A three-helix minibinder at a greasy and acidic surface of an Enterococcus protein

The surface addressed here poses two chemical problems side by side. One part is greasy, built from isoleucine, proline, phenylalanine and methionine side chains on target helices, with tyrosines close by. The other is a loop rich in aspartate and glutamate. A binder must cover the first with well-fitting nonpolar groups and answer the negative charge of the second, all from one small helical protein. The target is an AraC effector-binding domain-containing protein from Enterococcus. Every structure and every outcome below is computed; none has been measured at the bench.

Target sequence: MHFEQIVKPEQWILSQSFTVKVEEIPQVIGPTFMKLGGFIQEQGIQILSTPFVSYKNMDESGGVDETSVKMEVGFPVAEEVKNASTIASDSYFLPSYKALSYLYVGRYEEMTDPYFAMLDEIKRIGGKFIGTSYEYYLSDEEIPAEQQETIMELVYE

Starting binder sequence: MPLSEAGRFIAKFLRFFRVFLEALAEDPNVDPEGLFREFFPDEDVEVYRPFLYSIVRGHRRRRR

Co-folded model of the target and the binder:
Amino acid sequence: MHFEQIVKPEQWILSQSFTVKVEEIPQVIGPTFMKLGGFIQEQGIQILSTPFVSYKNMDESGGVDETSVKMEVGFPVAEEVKNASTIASDSYFLPSYKALSYLYVGRYEEMTDPYFAMLDEIKRIGGKFIGTSYEYYLSDEEIPAEQQETIMELVYE
Amino acid sequence: MPLSEAGRFIAKFLRFFRVFLEALAEDPNVDPEGLFREFFPDEDVEVYRPFLYSIVRGHRRRRR
């Protein structure tokens, strides 16, 4: 596996955050993504990259509290979306951060081993994982599951 | 594996977005709710209805 130490540049974000049980993720992810995507299309908002999901309170082993998953669904955008509150969403300036980055190619169900390897690499380089991850989704469903591309970022200091 | 649900849903919605925008470009009379049901037979279309029509409005605005 090829891991890259990156410094992610600061960016504007359009997103919604929520805390849910893991079994509730299917009920919130679809409506939230379509709400944001529909708003982006309607307003003509310039996006900078793919949609992402961020997990905010991962433990040191890469696990989450399945009864209380803290997550964010969003898009990097070119500038502040000042009317995001009209759709119960937020737009904010995300400061620069250090991350270990990995281009994962494979099934979403098989991402656990990459997470473990990335956490080990952070330890090996002397970093401390701070419990925040980002997943940027580069593929749509037309791509076979074992060939889908996801950029994984684990934030560390 | 609880976090894998997000990726699978996002991939399906990304494809729907692309197909929907392409369909609107070819036929402005496309049925948004019918197309949505075709992609997501197990989802409640009423939850998504306002967002589907946000996409239609954005497409029409850009065509003017």

In the starting model, helix 1 of the binder does most of the work. Its Leu3, Phe9, Ile10, Phe13 and Leu14 lie over the greasy surface, while Lys12, Arg15 and Arg18 face the target's acidic loop, Asp140 to Glu142. Helix 3 adds Tyr48 and Phe51 against target Pro31 and Met34, and Ser54, Ile55 and Arg57 near Gly38 and Glu42. Each step below changes the best design so far.

The first step is L3I + F13I + Y48W. Together these substitutions are predicted to weaken binding greatly, and the starting design stands. Leu3 originally lies against target Tyr55 and Val64, Phe13 against Gly30, Phe33 and Met34, and Tyr48 against Gly30, Pro31 and Met34. The changed binder has no reliably modelled placement, so its contacts cannot say which substitution does the damage.

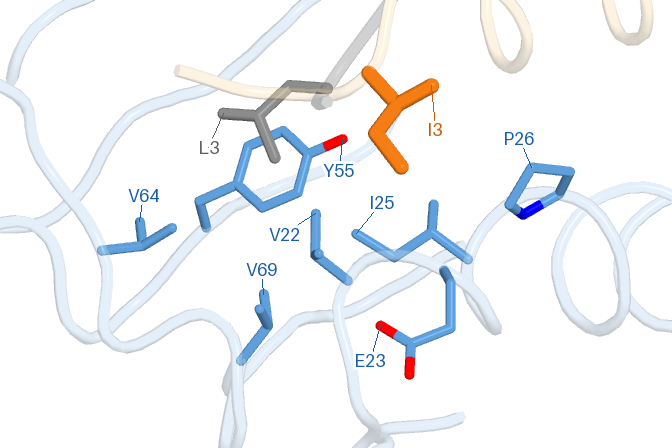
Binder substitution L3I, with the old side chain in gray, the new one in orange, and target residues including Val22, Ile25, Tyr55 and Val64 in blue. Dashes in these pictures mark polar contacts in a single prediction; the text counts only contacts that most of the models share.

The next step, L3A + I10Y + V47I, also acts on the starting design. It is predicted to be harmful, and is not kept. Ala3 has only slight contact with target Tyr55, Glu135 and Tyr137. Tyr10, in mid-helix 1, gives up Ile29 but reaches Pro51, and Ile47 on helix 3 stays against Pro31 as Val47 did. Alanine is probably too small to replace the leucine's nonpolar cover, though the three changes are not separated.

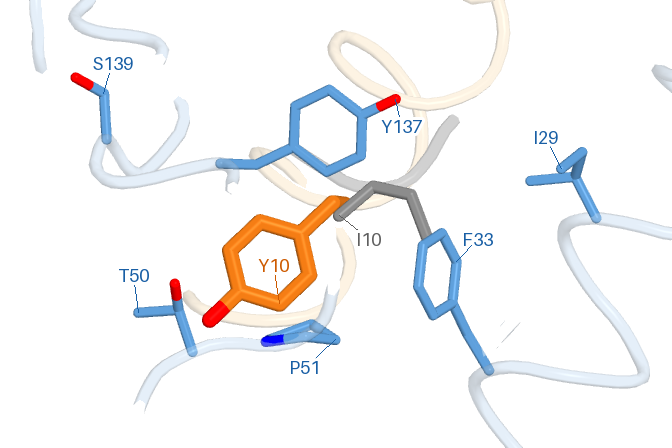
Binder substitution I10Y beside target residues Ile29, Phe33, Pro51 and Tyr137.

L3Q + A6K + R18I follows, all on helix 1. The modelled interface deteriorates badly, and the starting design remains the best. Gln3 only grazes target Tyr108 and Glu109. Lys6 keeps Ile29, loses Val53, and gains a hydrogen bond to Tyr55 and a salt bridge with Glu135. Ile18 loses the salt bridges that Arg18 makes with Asp140 and Glu142. An uncharged side chain cannot replace that pairing, which may outweigh what Lys6 gains.

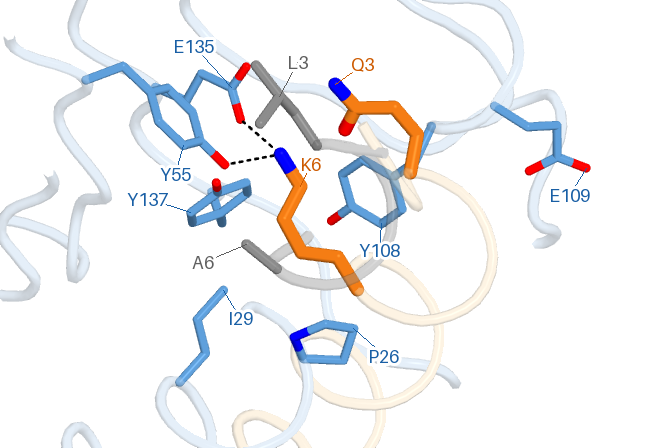
Binder substitutions L3Q and A6K, with target residues Ile29, Tyr55, Tyr108 and Glu135 among those drawn.

The step F51Q + I55T turns to helix 3. It brings a large predicted loss and is dropped. Phe51 covers target Pro31, Met34 and Lys35; Gln51 keeps the last two but leaves Pro31. Thr55 moves from Gly38 to Gln41, and the unchanged Leu14 loses Phe33. A polar amide is likely a poor substitute for an aromatic ring against proline, but the threonine may share the blame.

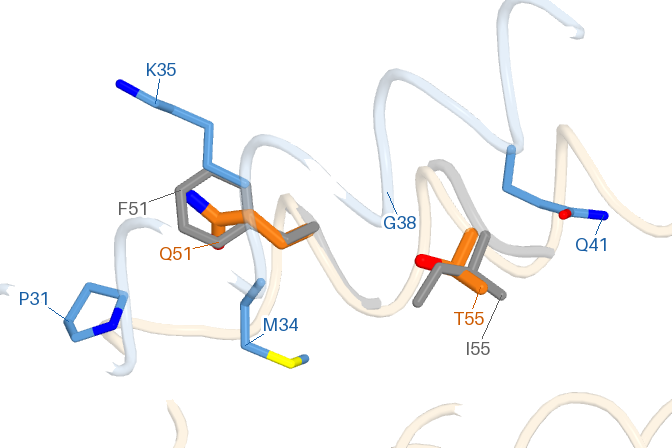
Binder substitutions F51Q and I55T near target residues Pro31, Met34, Lys35, Gly38 and Gln41.

S4V + R15L + R18F returns to helix 1. The combination is predicted to weaken binding greatly, so the starting design is retained. Val4 adds Glu109 to the contact Ser4 has with target Tyr108, and Leu15 still lies along Asp140 to Glu142. Phe18, however, has no lasting contact with the target. Losing Arg18's positive charge beside acidic residues is a plausible cause, though not an isolated one.

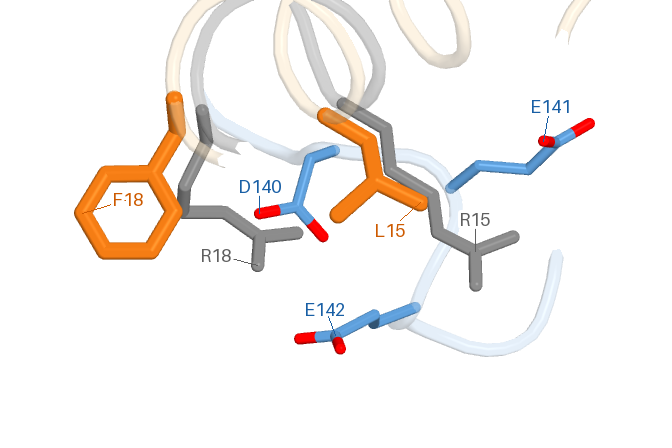
Binder substitutions R15L and R18F beside target residues Asp140, Glu141 and Glu142.

The next combination is P2N + R18Y + F51Q. It is predicted to be very harmful and is not carried forward. Asn2, at the start of helix 1, loses Pro2's contact with target Val22. Tyr18 makes only marginal contact with Asp140, and Gln51 again leaves Pro31. Arg15 gains a salt bridge with Glu142, while Lys12 loses its own with Glu141. The shared theme is probably lost nonpolar cover and lost charge pairing, with no way to rank the three.

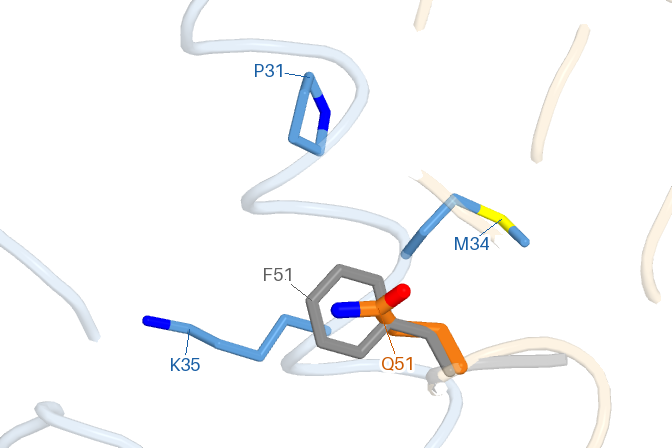
Binder substitution F51Q facing target residues Pro31, Met34 and Lys35.

G7S + I55L makes two modest changes of size. Even so, the predicted loss is large, and the starting design stays in place. Gly7 lies close to target Tyr108 and Tyr137; Ser7 touches both more fully and adds a hydrogen bond to Glu135. Leu55 keeps Gly38 and adds Gln41. Lys12 loses its salt bridge with Glu141, but on balance the contacts do not explain so large a drop.

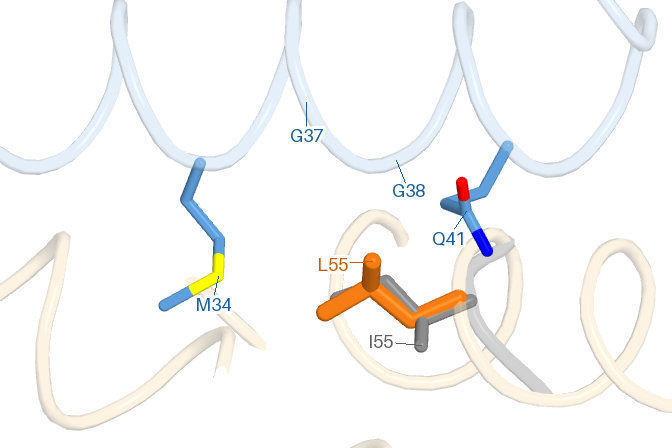
Binder substitution I55L near target residues Met34, Gly37, Gly38 and Gln41.

L3F + K12N is tried next on helix 1. Binding is predicted to weaken, and neither substitution is kept. Phe3 stays against target Tyr55 and reaches Val22 and Ile25, but gives up Val64. Nearby, Pro2 and Phe9 exchange some of their partners. Asn12 has no stable contact, whereas Lys12 forms a salt bridge with Glu141. The bulkier ring at position 3 may force its neighbors to shift, though the lost lysine could matter as much.

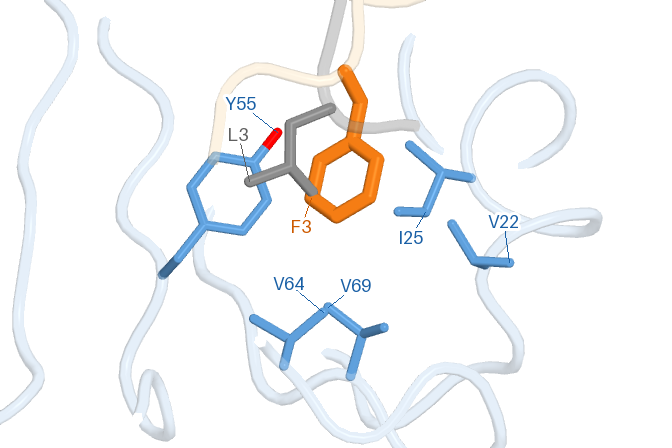
Binder substitution L3F with target residues Val22, Ile25, Tyr55, Val64 and Val69.

A6I + G7F + F13L changes three neighboring parts of helix 1. A severe predicted loss results, and the starting design is still the one to beat. Ala6 normally lies against target Ile29 and Val53, with Gly7 close to Tyr108 and Tyr137. No dependable pose emerges for the new side chains. Large groups at positions 6 and 7 may not fit so near the target, but this remains a guess.

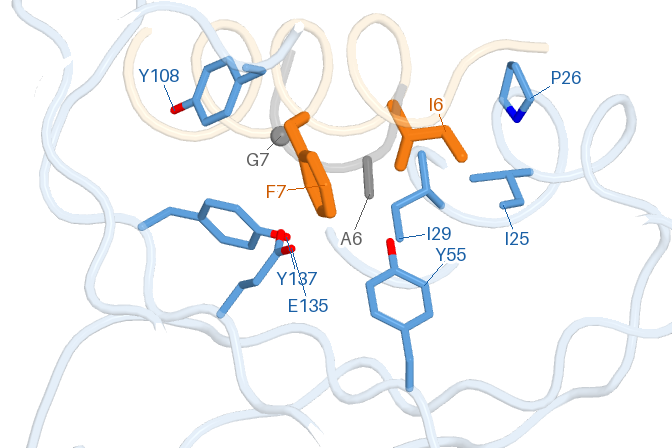
Binder substitutions A6I and G7F, laid onto the earlier design's pose, near target residues Ile29, Tyr55, Tyr108 and Tyr137.

S54A stands alone, on helix 3. It is predicted to be harmless, with binding about unchanged, and the serine is retained. Ser54 touches target Gly38 and Glu42 and hydrogen-bonds to Glu42. Ala54 keeps both neighbors without the hydrogen bond. That polar contact therefore seems to add little in the prediction.

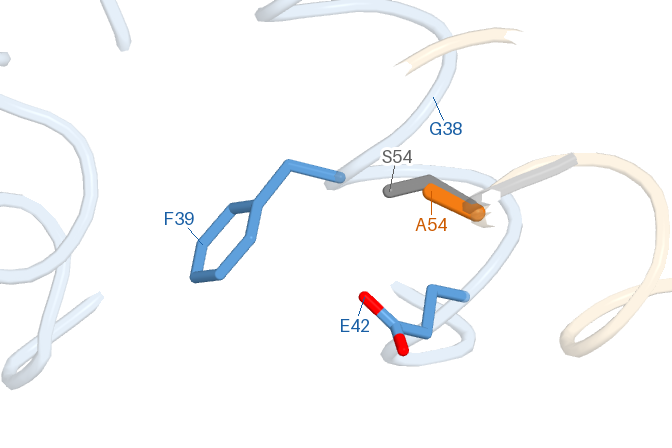
Binder substitution S54A beside target residues Gly38, Phe39 and Glu42.

K12N + F51M + I55Y spans helices 1 and 3. The modelled interface deteriorates severely, and the starting design is kept. The original residues provide a salt bridge to target Glu141, an aromatic face over Pro31, Met34 and Lys35, and a nonpolar contact with Gly38. With all three replaced, the model offers no convincing arrangement, so the cause cannot be assigned.

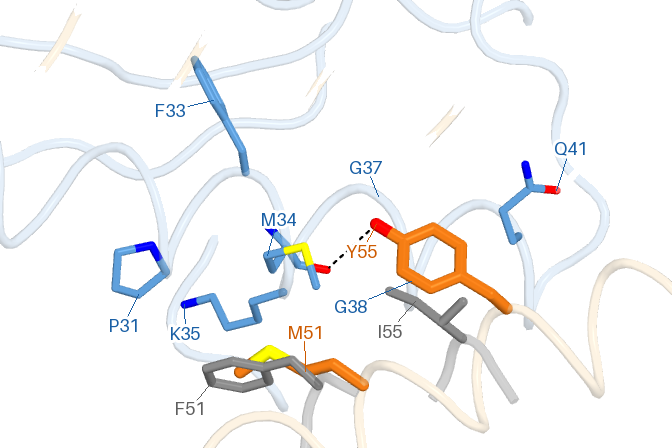
Binder substitutions F51M and I55Y, with target residues Pro31, Met34, Lys35, Gly38 and Gln41 among those drawn.

L14M + F51Y pairs one change on helix 1 with one on helix 3. It is predicted to strengthen binding, and both substitutions are carried forward. Met14 keeps Leu14's contacts with target Phe33, Pro51 and Asp140 and adds Tyr137. Tyr51 keeps Pro31, Met34 and Lys35. Methionine's longer, flexible chain may account for the added reach, but the pair shares the credit.

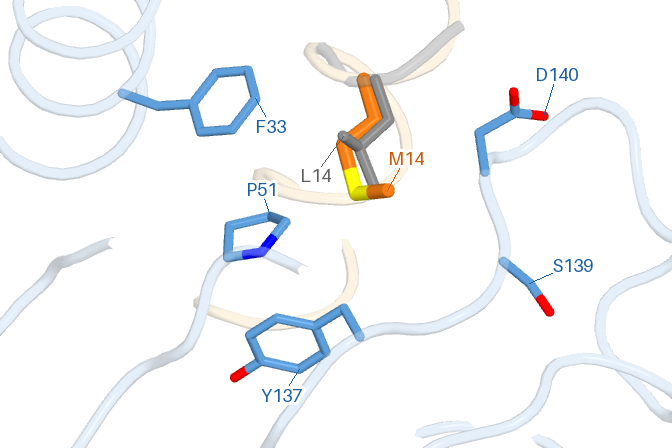
Binder substitution L14M near target residues Phe33, Pro51, Tyr137 and Asp140.

M14V tests the new methionine by itself. The result is a predicted loss, so Met14 stays. Val14 still meets target Phe33 and Asp140 but no longer reaches Pro51 or Tyr137. Arg15 gains a salt bridge with Glu142, which does not make up the difference. Here the comparison is clean: valine is shorter, and probably leaves part of the nonpolar surface uncovered.

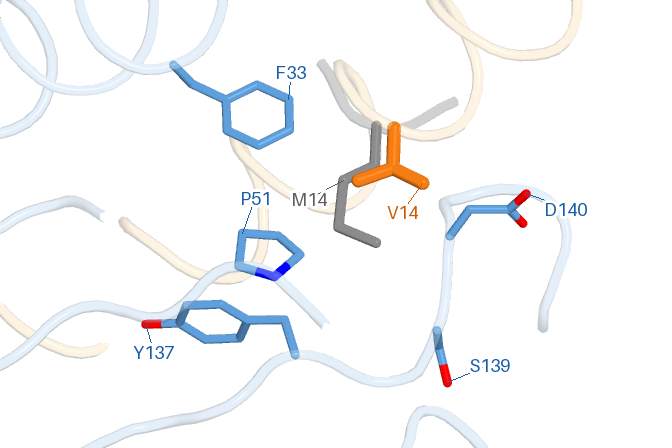
Binder substitution M14V near target residues Phe33, Pro51, Tyr137 and Asp140.

R15Y + G58Y introduces two tyrosines, on helices 1 and 3. Together they are predicted to be harmful, and the best design so far is unchanged. Tyr15 covers the same target residues as Arg15: Asp140, Glu141 and Glu142. Tyr58 adds contact with Gln41 and Glu42, yet Ser54 loses Gly38 and Glu42, and Arg57 no longer lies against Glu42. The large ring at position 58 may crowd its neighbors on helix 3.

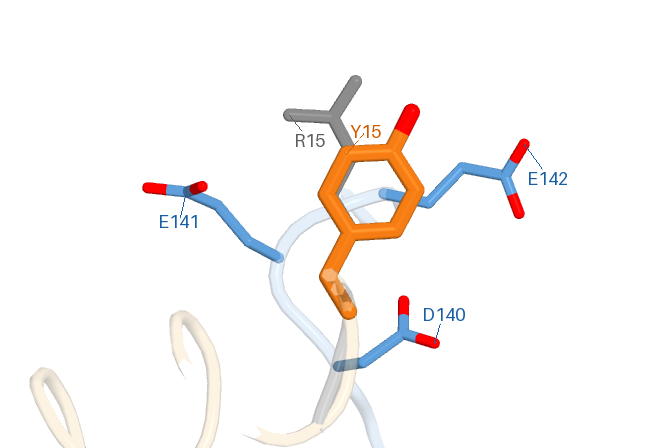
Binder substitution R15Y beside target residues Asp140, Glu141 and Glu142.

S4G is a single change near the start of helix 1. It is predicted to strengthen binding, and Gly4 joins Met14 and Tyr51 in the best design so far. Ser4 lies against target Tyr108; Gly4 only brushes Tyr108 and Met111, and Leu3 loses its contact with Val64. The contacts thus shrink while the prediction improves, and they do not explain why.

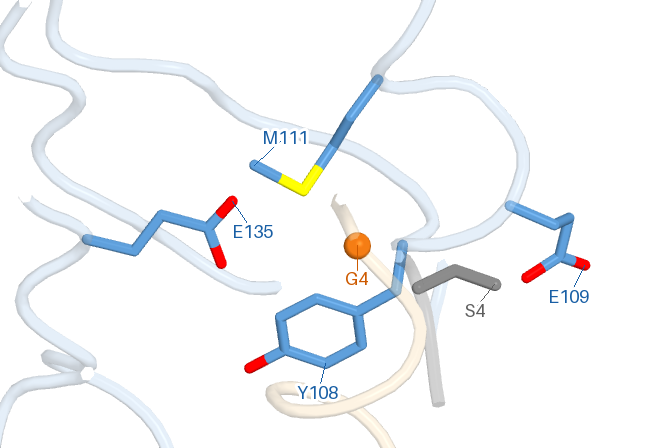
Binder substitution S4G near target residues Tyr108, Glu109, Met111 and Glu135.

R8L + R61Q removes two positive charges, one from helix 1 and one from helix 3. Predicted binding stays about level, and the arginines are kept. Leu8 holds Arg8's contact with target Tyr108 and adds Glu109. Gln61 loses the hydrogen bond that Arg61's side chain makes to the backbone of Glu42. As a pair, these charges appear dispensable in the model, although opposing effects could cancel.

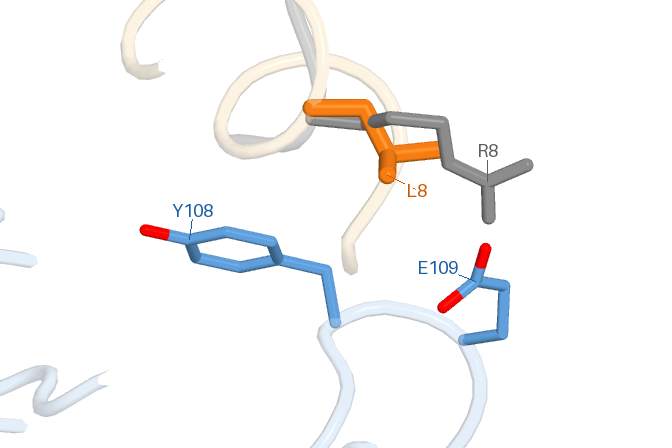
Binder substitution R8L beside target residues Tyr108 and Glu109.

Y51Q + R62S works on helix 3. It is predicted to weaken binding, and both original residues remain. Gln51 keeps target Met34 and Lys35 but once more loses Pro31. Ser62 gives up Arg62's contact with Gln41, including a hydrogen bond to its backbone. The missing aromatic ring is a likely contributor, as is the shortened side chain at position 62.

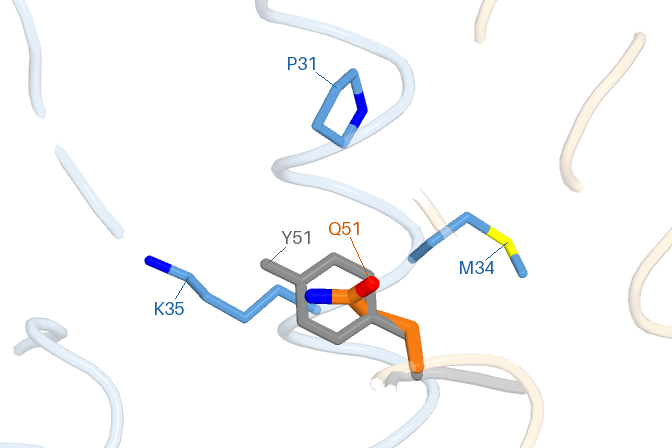
Binder substitution Y51Q facing target residues Pro31, Met34 and Lys35.

A11L + K12R + Y48W alters two adjacent residues on helix 1 and one on helix 3. The predicted loss is large, and the best design so far holds. Ala11 sits against target Tyr108, Asp140 and Glu141, with a backbone hydrogen bond to Glu141. The altered binder has no pose worth trusting. Leucine may be too bulky for such a close approach, but the lysine and tyrosine changes are equally open to suspicion.

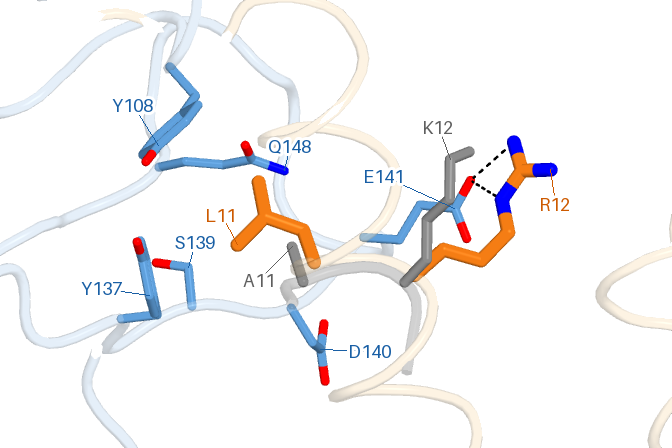
Binder substitutions A11L and K12R, with target residues Tyr108, Tyr137, Asp140 and Glu141 among those drawn.

F9Q + I10M + R15Y changes three positions on helix 1. The modelled interface improves, and all three substitutions are carried forward. Gln9 keeps Phe9's contacts with target Pro26 and Ile29. Met10 keeps Ile29, Phe33 and Tyr137 and adds Pro51, while Tyr15 still covers Asp140 to Glu142. Lys12 loses its salt bridge with Glu141. Met10's longer chain may help it reach Pro51, but the gain belongs to the group.

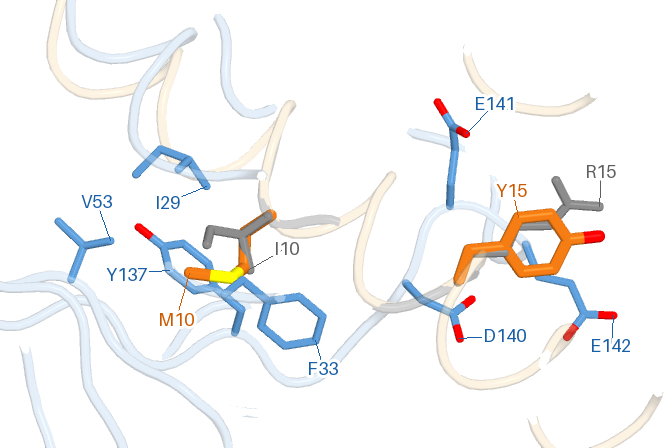
Binder substitutions I10M and R15Y, with target residues Ile29, Phe33, Tyr137 and Asp140 among those drawn.

This last design is the overall best. It carries S4G, F9Q, I10M, L14M, R15Y and F51Y, and is predicted to bind far more strongly than the starting design.

Final binder sequence: MPLGEAGRQMAKFMYFFRVFLEALAEDPNVDPEGLFREFFPDEDVEVYRPYLYSIVRGHRRRRR

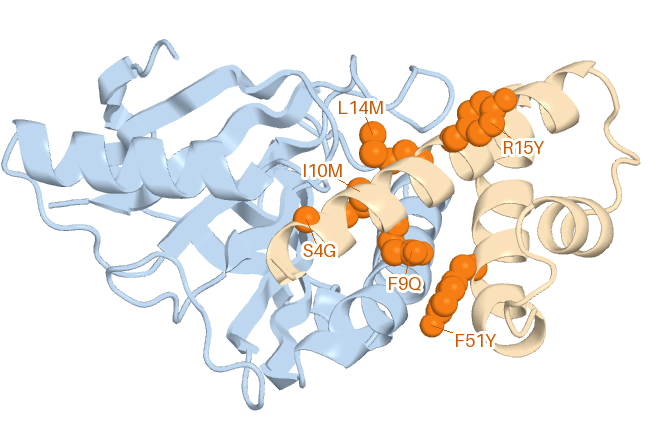
The whole final complex, with the target in pale blue, the binder in pale orange, and the side chains that differ from the start as orange spheres.

What does this target want from a binder? The predictions favor a nonpolar ridge along helix 1. Leu3 serves the area around target Tyr55: isoleucine, alanine, glutamine and phenylalanine all appear there in losing combinations. Flexible methionines suit positions 10 and 14, near Phe33, Pro51 and Tyr137. The evidence is firmest at 14, where valine alone is worse; at 10, methionine gains only in company. Phe13 is best left in place, since both of its replacements belong to failed combinations.

On helix 3, position 51 favors an aromatic residue over target Pro31 and Met34. Tyrosine sits in the improved designs, while glutamine loses Pro31 each time it is tried, always alongside other changes. Tyr48 and Ile55 also look worth keeping, though none of their replacements is tested alone.

Facing the acidic loop, the predictions favor Arg18, which pairs with Asp140 and Glu142; every uncharged replacement falls in a losing group. Lys12 is a sensible companion, but its salt bridge with Glu141 is not essential to the final model. Position 15 accepts tyrosine in one combination and not in another, so its partners matter.

Where helix 1 runs close to the target, small residues are the safer choice. Gly4 is favored on its own evidence, and Ala6, Gly7 and Ala11 have no successful replacement. Position 54 tolerates alanine, and positions 8 and 61 tolerate losing their charges together. The changes to avoid are a polar side chain at position 51, the loss of Arg18's charge, and added bulk at positions 6, 7 and 11. New contacts alone are no guarantee: several losing designs gain them too.